# Minibinder mutations against an SRPBCC domain-containing protein

The target is an SRPBCC domain-containing protein from Streptomycetaceae.

Target sequence: MTVTHPWPWPPAHQPDRSALAVHNDVTTDLSPHDLWPVLLAAANWPTWYANARHVVLPPGQRHLALGTTFTWTTFHLRIESTVRECVPESRLAWDGRALGAAGYHRWALHPTAGGGTHLVTEEVQHGPAARLAAPAMRRALQRRHQIWLEGLVRHTRRNLA

Starting binder sequence: DDDDYEDFLRRVRSGDAGAREVLREMAEEVEELLKKADSEDQEQLRLILRLVKKAAASPDPDRDEVIALYYAVKFFNWYYDND

The predicted pose of the binder on its target:
């Protein structure tokens, strides 16, 4: 376990004041350098992660960047998201807005000894819609985000072959 | 599809009668969910059903509440169709 800089959640998205919070992780021998562009290519997520659909970035833009607003469908819900943090090969975070709910989703890529990555993704959600759905939504997020993490690793490996 | 979402918003924003009609349809959807939902979700779905029916009986349904209920019902439909 390495000592890292604190990574606070935004004031509006504190896990202890949220309707739900989920945490998923995986360790891989793939480097942050190799994983990062695959993660940022949000328009391609549907080709390897079925729970992301109709991902629309600004015209002519193929990769997420700080300040990018994109829309997409996940869990049959249409979400508008804006990238709020983007530190190359290290951290990516966006907020998400749908009627009745708001959330914050963040990814961390921690280098491991030997050149690999400890990959983490976390999400919190708030609002009356999130509270109404929370028990089942928490379970679904936990399951689908693990699929997303492992899919990122598999798709990245396939791209390097 | 996104078409259902757009139609929902249009109907809810068209007036109280439109909002009440959408709420009655949601009540039917929640009743179907209760027939197939796991025991751990029954209490939550019964709460949602109670809220939907209360709002459907209102002469002036709270639009933000209708939207939150719609979001939750659509998620539960996804959950029990895709899980």
């Amino acid at each position: 376990m390495t000592v890292t800089h604190p990574w606070p959640w935004p004031p509006a998205h504190q896990p202890d004041r949220s309707a739900l919070a989920v945490h998923n992780d995986v360790t891989t021998d793939l480097s942050p350098h190799d994983l990062w562009p695959v993660l940022l290519a949000a328009a391609n997520w549907p080709t390897w992660y079925a729970n992301a659909r109709h991902v629309v970035l600004p015209p002519g833009q193929r990769h997420l960047a700080l300040g990018t607003t994109f829309t997409w469908t996940t869990f049959h819900l249409r979400i508008e998201s804006t990238v709020r943090e983007c530190v190359p090969e290290s951290r990516l975070a966006w907020d998400g807005r749908a009627l009745g709910a708001a959330g914050y989703h963040r990814w961390a890529l921690h280098p491991t000894a030997g050149g690999g990555t400890h990959l983490v993704t976390e999400e919190v959600q708030h609002g009356p819609a999130a509270r109404l759905a929370a028990p089942a939504m928490r379970r679904a997020l936990q399951r689908r985000h693990q699929i997303w993490l492992e899919g990122l690793v598999r798709h990245t490996r396939r791209n390097l072959a | 599809d996104d078409d259902d979402y757009e139609d929902f918003l249009r109907r809810v924003r068209s007036g109280d009668a439109g909002a009440r009609e959408v709420l009655r349809e949601m009540a039917e959807e929640v009743e179907e969910l209760l027939k197939k939902a796991d025991s751990e979700d029954q209490e939550q779905l019964r709460l949602i059903l109670r809220l939907v029916k209360k709002a459907a009986a209102s002469p002036d349904p709270d639009r933000d509440e209708v939207i939150a209920l719609y979001y939750a019902v659509k998620f539960f439909n996804w959950y029990y169709d895709n899980d």

All structures and changes in binding described here are computed predictions, not measurements.

## Around target Pro128 and Leu132

Predicted binding after the binder mutations Ile48Tyr, Leu51Tyr, Ala68Val and Tyr80Asn is far weaker. In the starting design, Ala68 on helix 4 rests against the target's Pro128 and Ala129. Ile48 and Leu51 on helix 3 graze target Leu132, and Tyr80 on helix 4 grazes target Arg139. The mutant cannot be placed reliably on the target, so no single mutation can be blamed, and the starting design remains the running best.

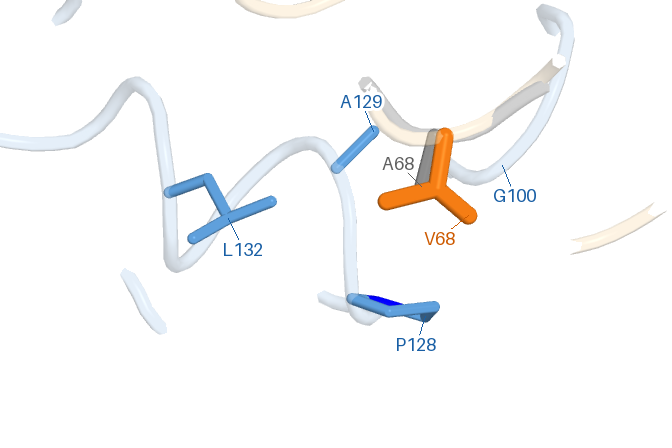
Ala68Val beside target Gly100, Pro128, Ala129 and Leu132, with the old side chain in gray, the new one in orange and target residues in blue. These views use one predicted model apiece and draw its polar contacts as dashes; only those that persist from model to model count as bonds in the text.

Ala68Asn: predicted binding improves over the running best. Asparagine keeps alanine's contacts with Pro128 and Ala129 on the target helix. Nearby, binder Tyr70 now meets target Leu99 and binder Tyr71 hydrogen-bonds to target Gln125, while binder Tyr79 leaves target Ala136. A compact polar side chain may suit this spot and let helix 4 settle slightly differently. The mutation is carried forward.

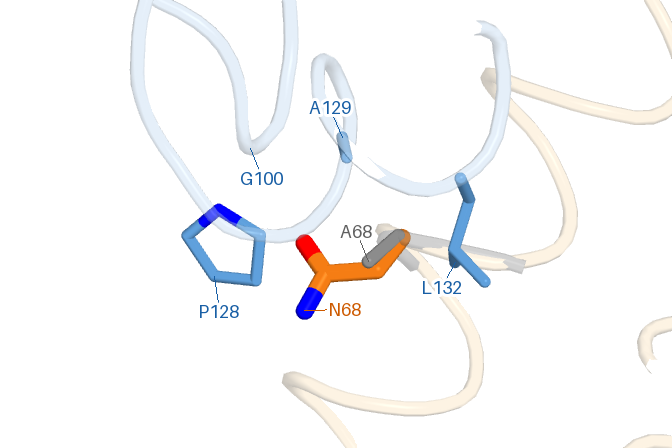
Ala68Asn beside target Gly100, Pro128, Ala129 and Leu132.

## The target strands and the flank of its helix

With Asp2His, binding is predicted to hold steady. Asp2, at the start of binder helix 1, hydrogen-bonds to Thr73 and forms a salt bridge with Arg78, both on target strands. Histidine makes no lasting contact. These polar links probably add little, as is common where water competes for them. The running best keeps Asp2.

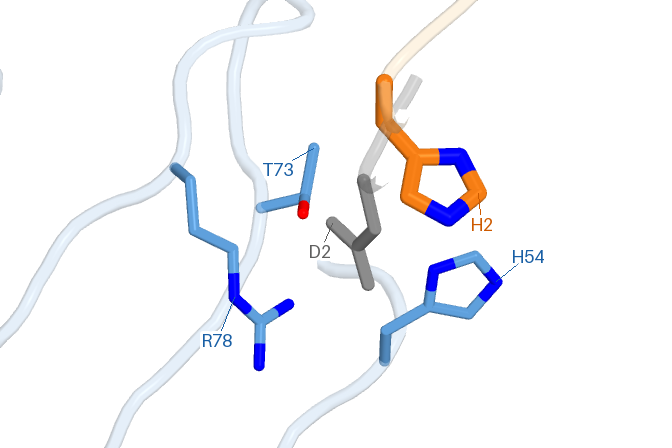
Asp2His with target His54, Thr73 and Arg78.

The binder bearing Leu69Tyr is predicted to perform like the running best. Leu69 on helix 4 only brushes target Leu132, whereas the larger tyrosine lies against it, and the backbone of binder Asn82 gains a hydrogen bond to target Arg144. The extra contact brings no evident benefit, so Leu69 stays.

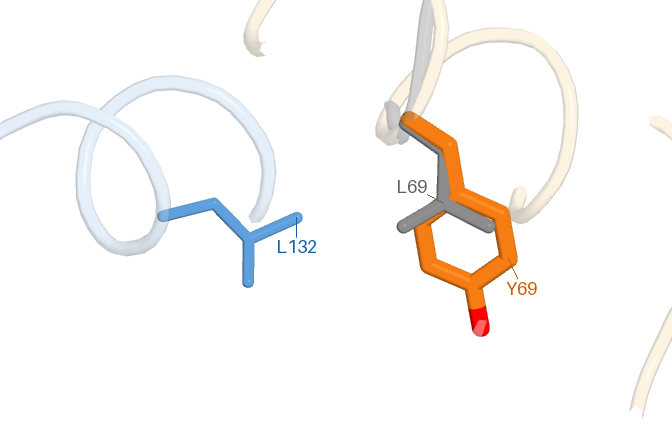
Leu69Tyr beside target Leu132.

Modelling Asn68Val suggests far poorer binding to the target. Valine touches target Pro128 and Ala129 just as asparagine does, and binder Gln44 even gains contact with target Leu132, so the contacts do not explain the drop. Valine has no polar group and branches close to the backbone, which may be awkward in a helix pressed against another helix. Asn68 stays.

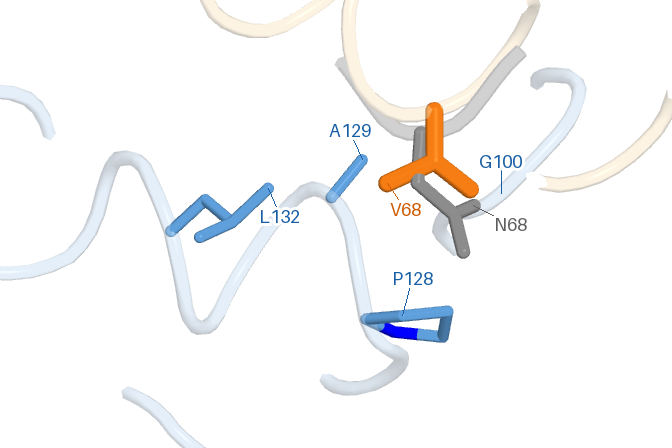
Asn68Val beside target Gly100, Pro128, Ala129 and Leu132.

## The hydrophobic patch and target Leu99

The variant combining Asp41Tyr, Tyr71Val, Phe75Tyr and Phe76Met is predicted to bind far worse and is dropped. On binder helix 4, Tyr71 spans target Leu77, Ala98, Leu99, Ala101, Ala129 and Met137 and hydrogen-bonds to Gln125. Valine reaches only Leu77 and Ala129. Tyrosine at binder position 75 takes over the Gln125 bond and meets Leu77, but gives up the target's Phe75, Ala136 and Ala140.

Binder Met76 keeps phenylalanine's contact with target Ala136 and adds Ala133. On helix 3, Tyr41 trades a salt bridge with target Arg139 for a hydrogen bond and lies against Pro135 and Ala136. Thinner coverage of the hydrophobic patch is a plausible cause, though no mutation is isolated.

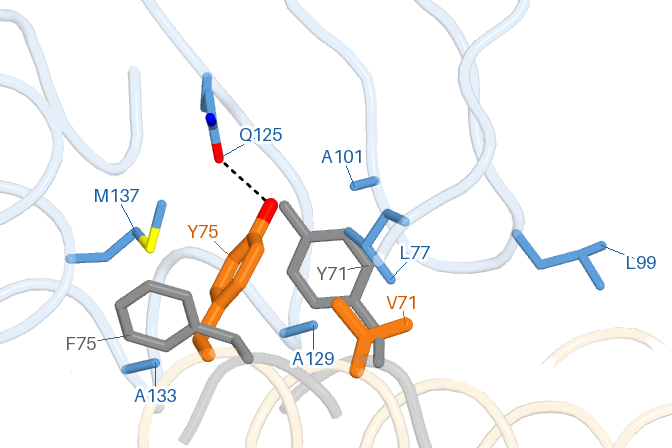
Phe75Tyr and Tyr71Val among target Leu77, Leu99, Ala101, Gln125, Ala129, Ala133 and Met137.

Predicted binding after Ile67Asn is stronger. Both side chains at this helix 4 position touch Leu99 on a target loop, so the contacts do not account for the gain. The site may be partly exposed to water, where a compact amide would be more comfortable than a bulky hydrophobic group. The running best now carries Asn67 and Asn68.

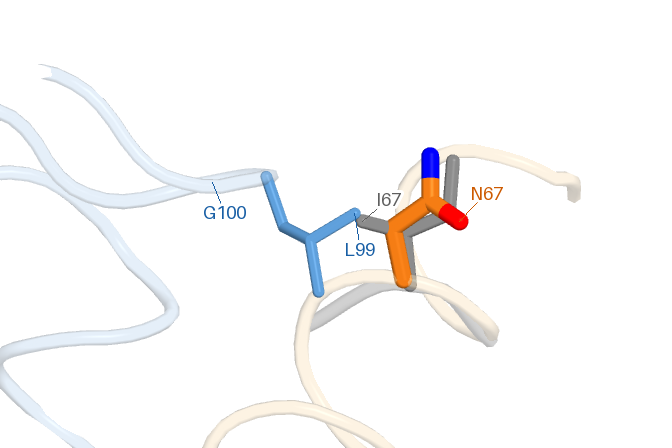
Ile67Asn beside target Leu99 and Gly100.

## Along the target helix

Asp83Gly: predicted binding is level with the running best. The binder's terminal aspartate makes only glancing contact with target Arg144. With glycine there, the backbone hydrogen-bonds to target Arg143, and that of binder Asn82 to Arg144. Bonds made by a mobile chain end may be too fleeting to matter, and the mutation is not adopted here.

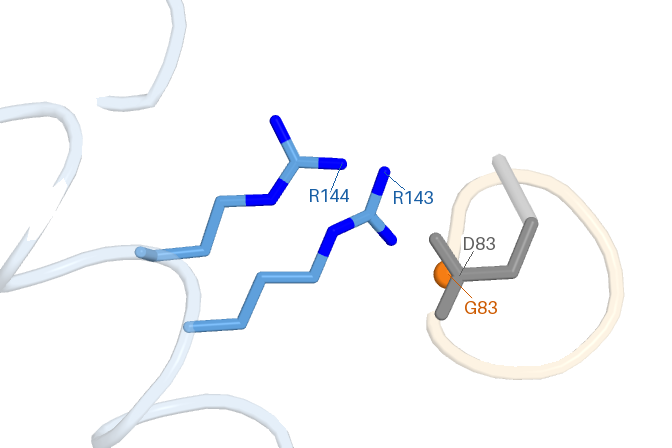
Asp83Gly with target Arg143 and Arg144.

For Gln44Tyr, the prediction is that binding holds. Gln44 on binder helix 3 hydrogen-bonds to the backbone of target Leu132. Tyrosine instead lays its ring against Leu132 and Pro135, and binder Phe76 gains contact with target Ala133. The new packing seems to offset the lost bond and no more, so Gln44 stays.

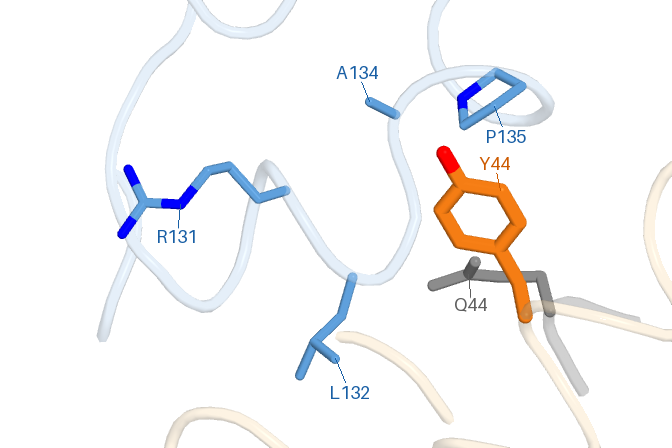
Gln44Tyr beside target Arg131, Leu132, Ala134 and Pro135.

The binder bearing Asp41Glu, Gln44Tyr, Leu51Glu and Phe76Tyr is predicted to fall far short of the running best. Glu41 preserves the salt bridge with target Arg139, and Tyr44 sits as it does alone, where it is neutral. Glu51 loses leucine's light touch on target Leu132. Tyr76 keeps target Ala136, adds Ala133 and hydrogen-bonds to the Leu132 backbone. Elsewhere, binder Tyr5 and Tyr70 lose target Arg78 and Leu99, respectively.

A charge at position 51 could disturb the binder's own packing, or the hydroxyl at 76 could shift the pose, but this design cannot separate the two. None of the mutations is kept.

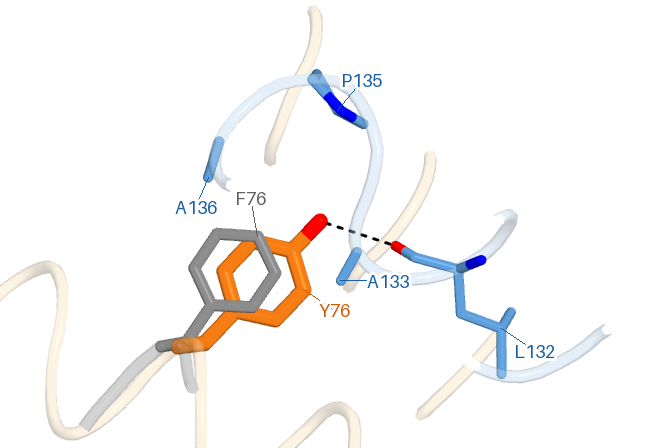
Phe76Tyr beside target Leu132, Ala133, Pro135 and Ala136.

Modelling Asn68Leu suggests poorer binding. Leucine retains the contacts with target Pro128 and Ala129, and the binder's tail even gains a salt bridge from Asp83 to target Arg143, so the contacts offer no explanation. Asparagine has now outdone alanine, valine and the similarly sized leucine, which points to polarity as the useful feature. Asn68 stays.

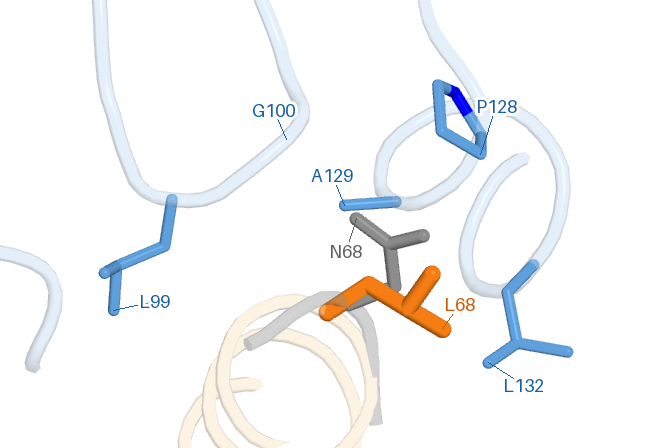
Asn68Leu beside target Leu99, Gly100, Pro128, Ala129 and Leu132.

The Leu69Tyr variant, this time with Asn67 present, shows no predicted gain or loss. Tyrosine again turns a marginal contact with target Leu132 into a fuller one. Binder Asp1 also pairs with target Arg53, and binder Trp78 hydrogen-bonds to target Asn51. The repeated result suggests that more bulk here earns little, and Leu69 stays.

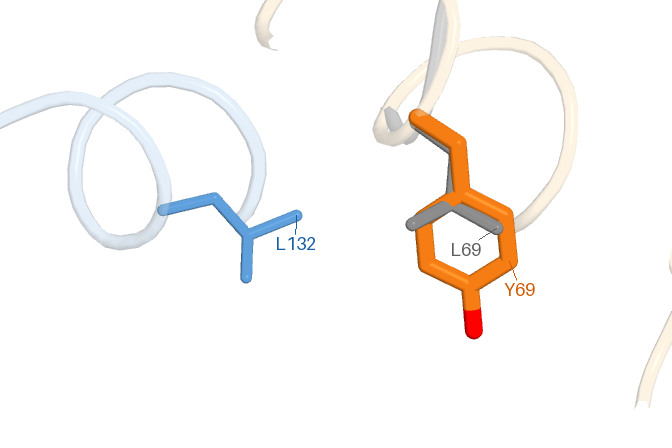
Leu69Tyr, in the Asn67 binder, beside target Leu132.

## From the Leu99 loop to Arg139

Predicted binding after Asn67Trp is weaker. Tryptophan touches target Leu99, as asparagine does, while binder Tyr5 loses contact with target Arg78. The large ring may nudge helix 1 out of place. Both tryptophan and isoleucine trail asparagine, consistent with a site that prefers a small polar residue, and Asn67 stays.

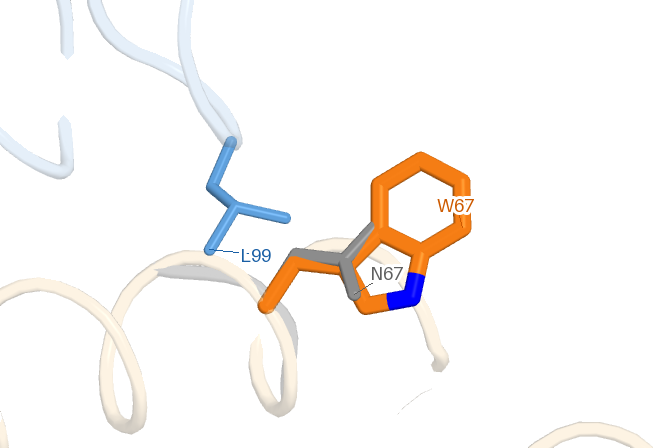
Asn67Trp beside target Leu99.

Asp2Glu, Phe8Leu, Tyr71Phe and Ala72Asp: predicted binding deteriorates sharply against the running best. Glu2 loses aspartate's links to target His54, Thr73 and Arg78, although losing this position's contacts was tolerated earlier. Leu8 on helix 1 skims target Leu99, as phenylalanine does. Phe71 keeps tyrosine's hydrophobic partners and adds Leu99, but cannot hydrogen-bond to target Gln125.

Ala72 on helix 4 lies against target Leu132, and aspartate there presses a charge against both Leu132 and Ala129. Stripping water from a carboxylate without giving it a partner is costly, so Ala72Asp is the likeliest cause, though it is not tested alone. The set is discarded.

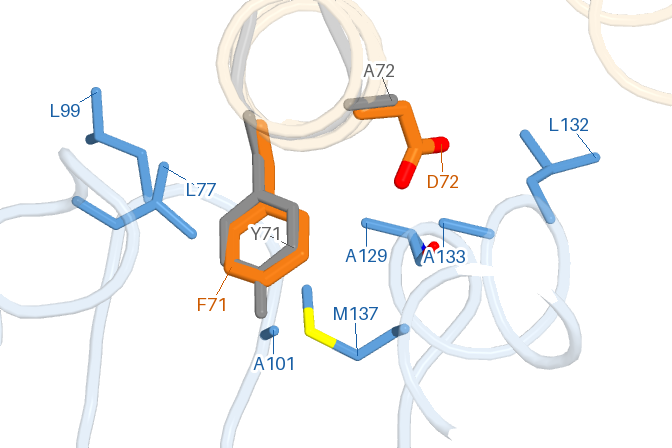
Tyr71Phe and Ala72Asp among target Leu77, Leu99, Ala101, Ala129, Leu132, Ala133 and Met137.

With Glu40Arg, binding is expected to stay about the same. Glu40 on binder helix 3 lies along target Arg139 and forms a salt bridge with it. Arginine keeps the contact but brings like charges together, and binder Trp78 loses target Ala140. Tolerance of a charge reversal suggests a solvent-exposed pair of little weight. The running best keeps Glu40.

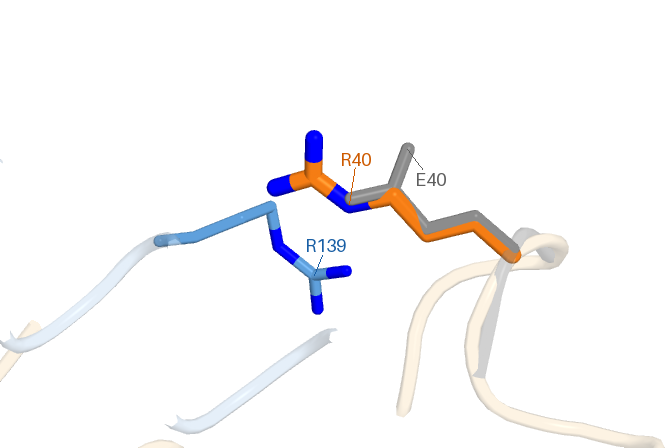
Glu40Arg beside target Arg139.

## Between the target strands and helix

The binder bearing Tyr71His is predicted to match the running best. The smaller ring keeps target Leu77 and Ala129 but gives up Ala98, Ala101, Met137 and the bond to Gln125. It hydrogen-bonds to the target's Leu99 backbone instead, while binder Phe8 closes on Leu99 and binder Trp78 bonds to target Asn51. These gains may balance the losses, and the Gln125 bond appears replaceable. Histidine is not adopted.

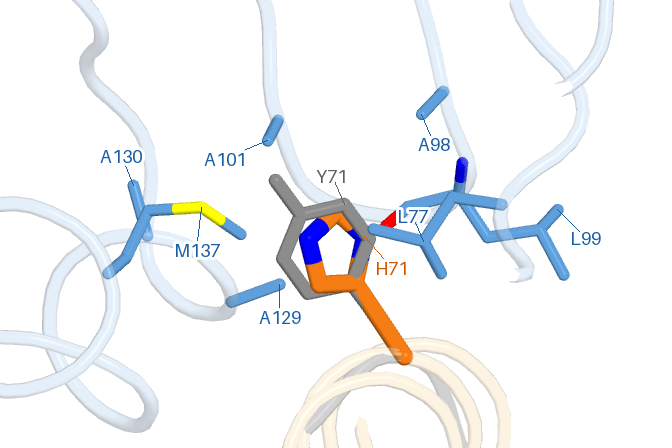
Tyr71His among target Leu77, Ala98, Leu99, Ala101, Ala129, Ala130 and Met137.

Modelling Asp38Leu, Tyr71Phe, Phe75Ile and Asp83Gly together suggests better binding. Phe71 gives up target Ala98 and Gln125, gains Leu99 and Ala133, and holds Leu77, Ala101, Ala129 and Met137. Binder Ile75 trades target Ala140 for Leu77 while retaining the target's Phe75, Ala133, Ala136 and Met137. Binder Ala72 and Phe76 now reach Ala133 too.

In a binder loop, Leu38 just reaches target Arg139, where aspartate has no stable contact. Gly83 repeats its backbone bond to target Arg143, a change that is neutral alone. A closer hydrophobic fit around Ala133 may explain the gain, but the credit belongs to the set, and all four mutations enter the running best.

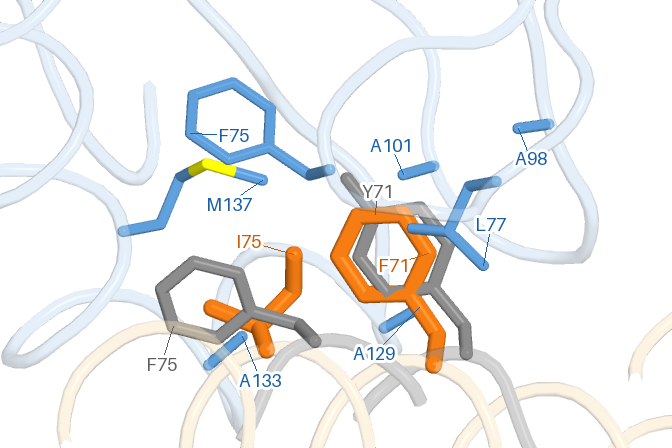
Binder mutations Tyr71Phe and Phe75Ile among target Phe75, Leu77, Ala98, Ala101, Ala129, Ala133 and Met137.

The variant with Phe8Leu, Glu40Val, Ala72Leu and Ile75Val is predicted to bind far worse and is dropped. Leu8 again only skims target Leu99, and Val40 forfeits the salt bridge with target Arg139. Leu72 adds target Ala129 to alanine's contacts with Leu132 and Ala133, while Val75 keeps only Met137 of isoleucine's partners. Binder Phe71 shifts from target Ala133 and Met137 toward Gly100 and Ala130, and binder Asn68 leaves Pro128. Extra bulk at 72 may wedge the helices apart while valine underfills the patch, though neither effect is isolated.

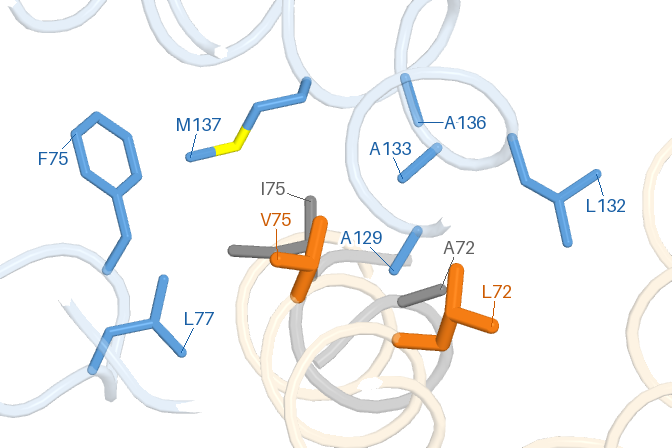
Ile75Val and Ala72Leu among target Phe75, Leu77, Ala129, Leu132, Ala133, Ala136 and Met137.

## The complete interface

The best design overall carries Asp38Leu, Ile67Asn, Ala68Asn, Tyr71Phe, Phe75Ile and Asp83Gly. It is predicted to bind far better than the starting design, with a confidently modelled interface.

Final binder sequence: DDDDYEDFLRRVRSGDAGAREVLREMAEEVEELLKKALSEDQEQLRLILRLVKKAAASPDPDRDEVNNLYFAVKIFNWYYDNG

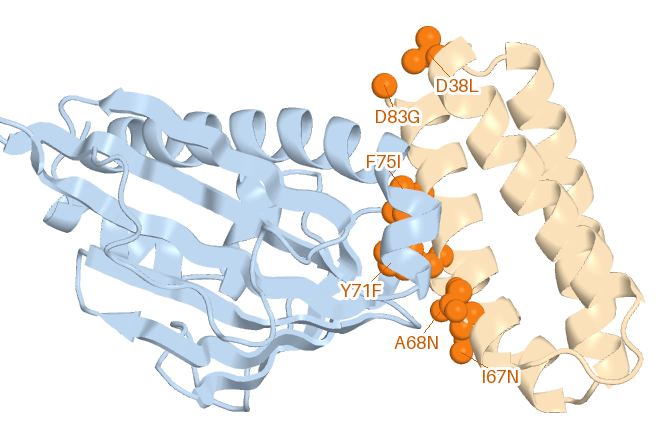
The whole final complex, with the target in pale blue, the binder in pale orange and side chains that differ from the start as orange spheres.

## What the target wants from a binder

The predictions favor a helix, here helix 4, that covers the hydrophobic patch formed by target Phe75, Leu77, Leu99, Ala129, Ala133, Ala136 and Met137. Binder position 71 is best served by a ring: phenylalanine appears in the best design, and histidine matches tyrosine. Position 75 suits a substantial hydrophobic residue such as isoleucine or phenylalanine. Binder Phe76, Trp78 and Tyr79 extend the contact along the target helix toward Arg144.

The clearest single-mutation evidence favors compact, polar asparagine at binder positions 67 and 68, beside target Leu99, Pro128 and Ala129. Large hydrophobic residues at 67 are best avoided, as are leucine and especially valine at 68. Keeping alanine at 72 and avoiding valine at 71 or 75 also look prudent, although that evidence comes only from combined mutations.

The periphery appears more forgiving. Changing the charge at binder position 2, 40 or 83, or adding tyrosine at 44 or 69, leaves predicted binding about the same. The predictions favor fitting the central patch and keeping its border at 67 and 68 polar over adding contacts at the rim.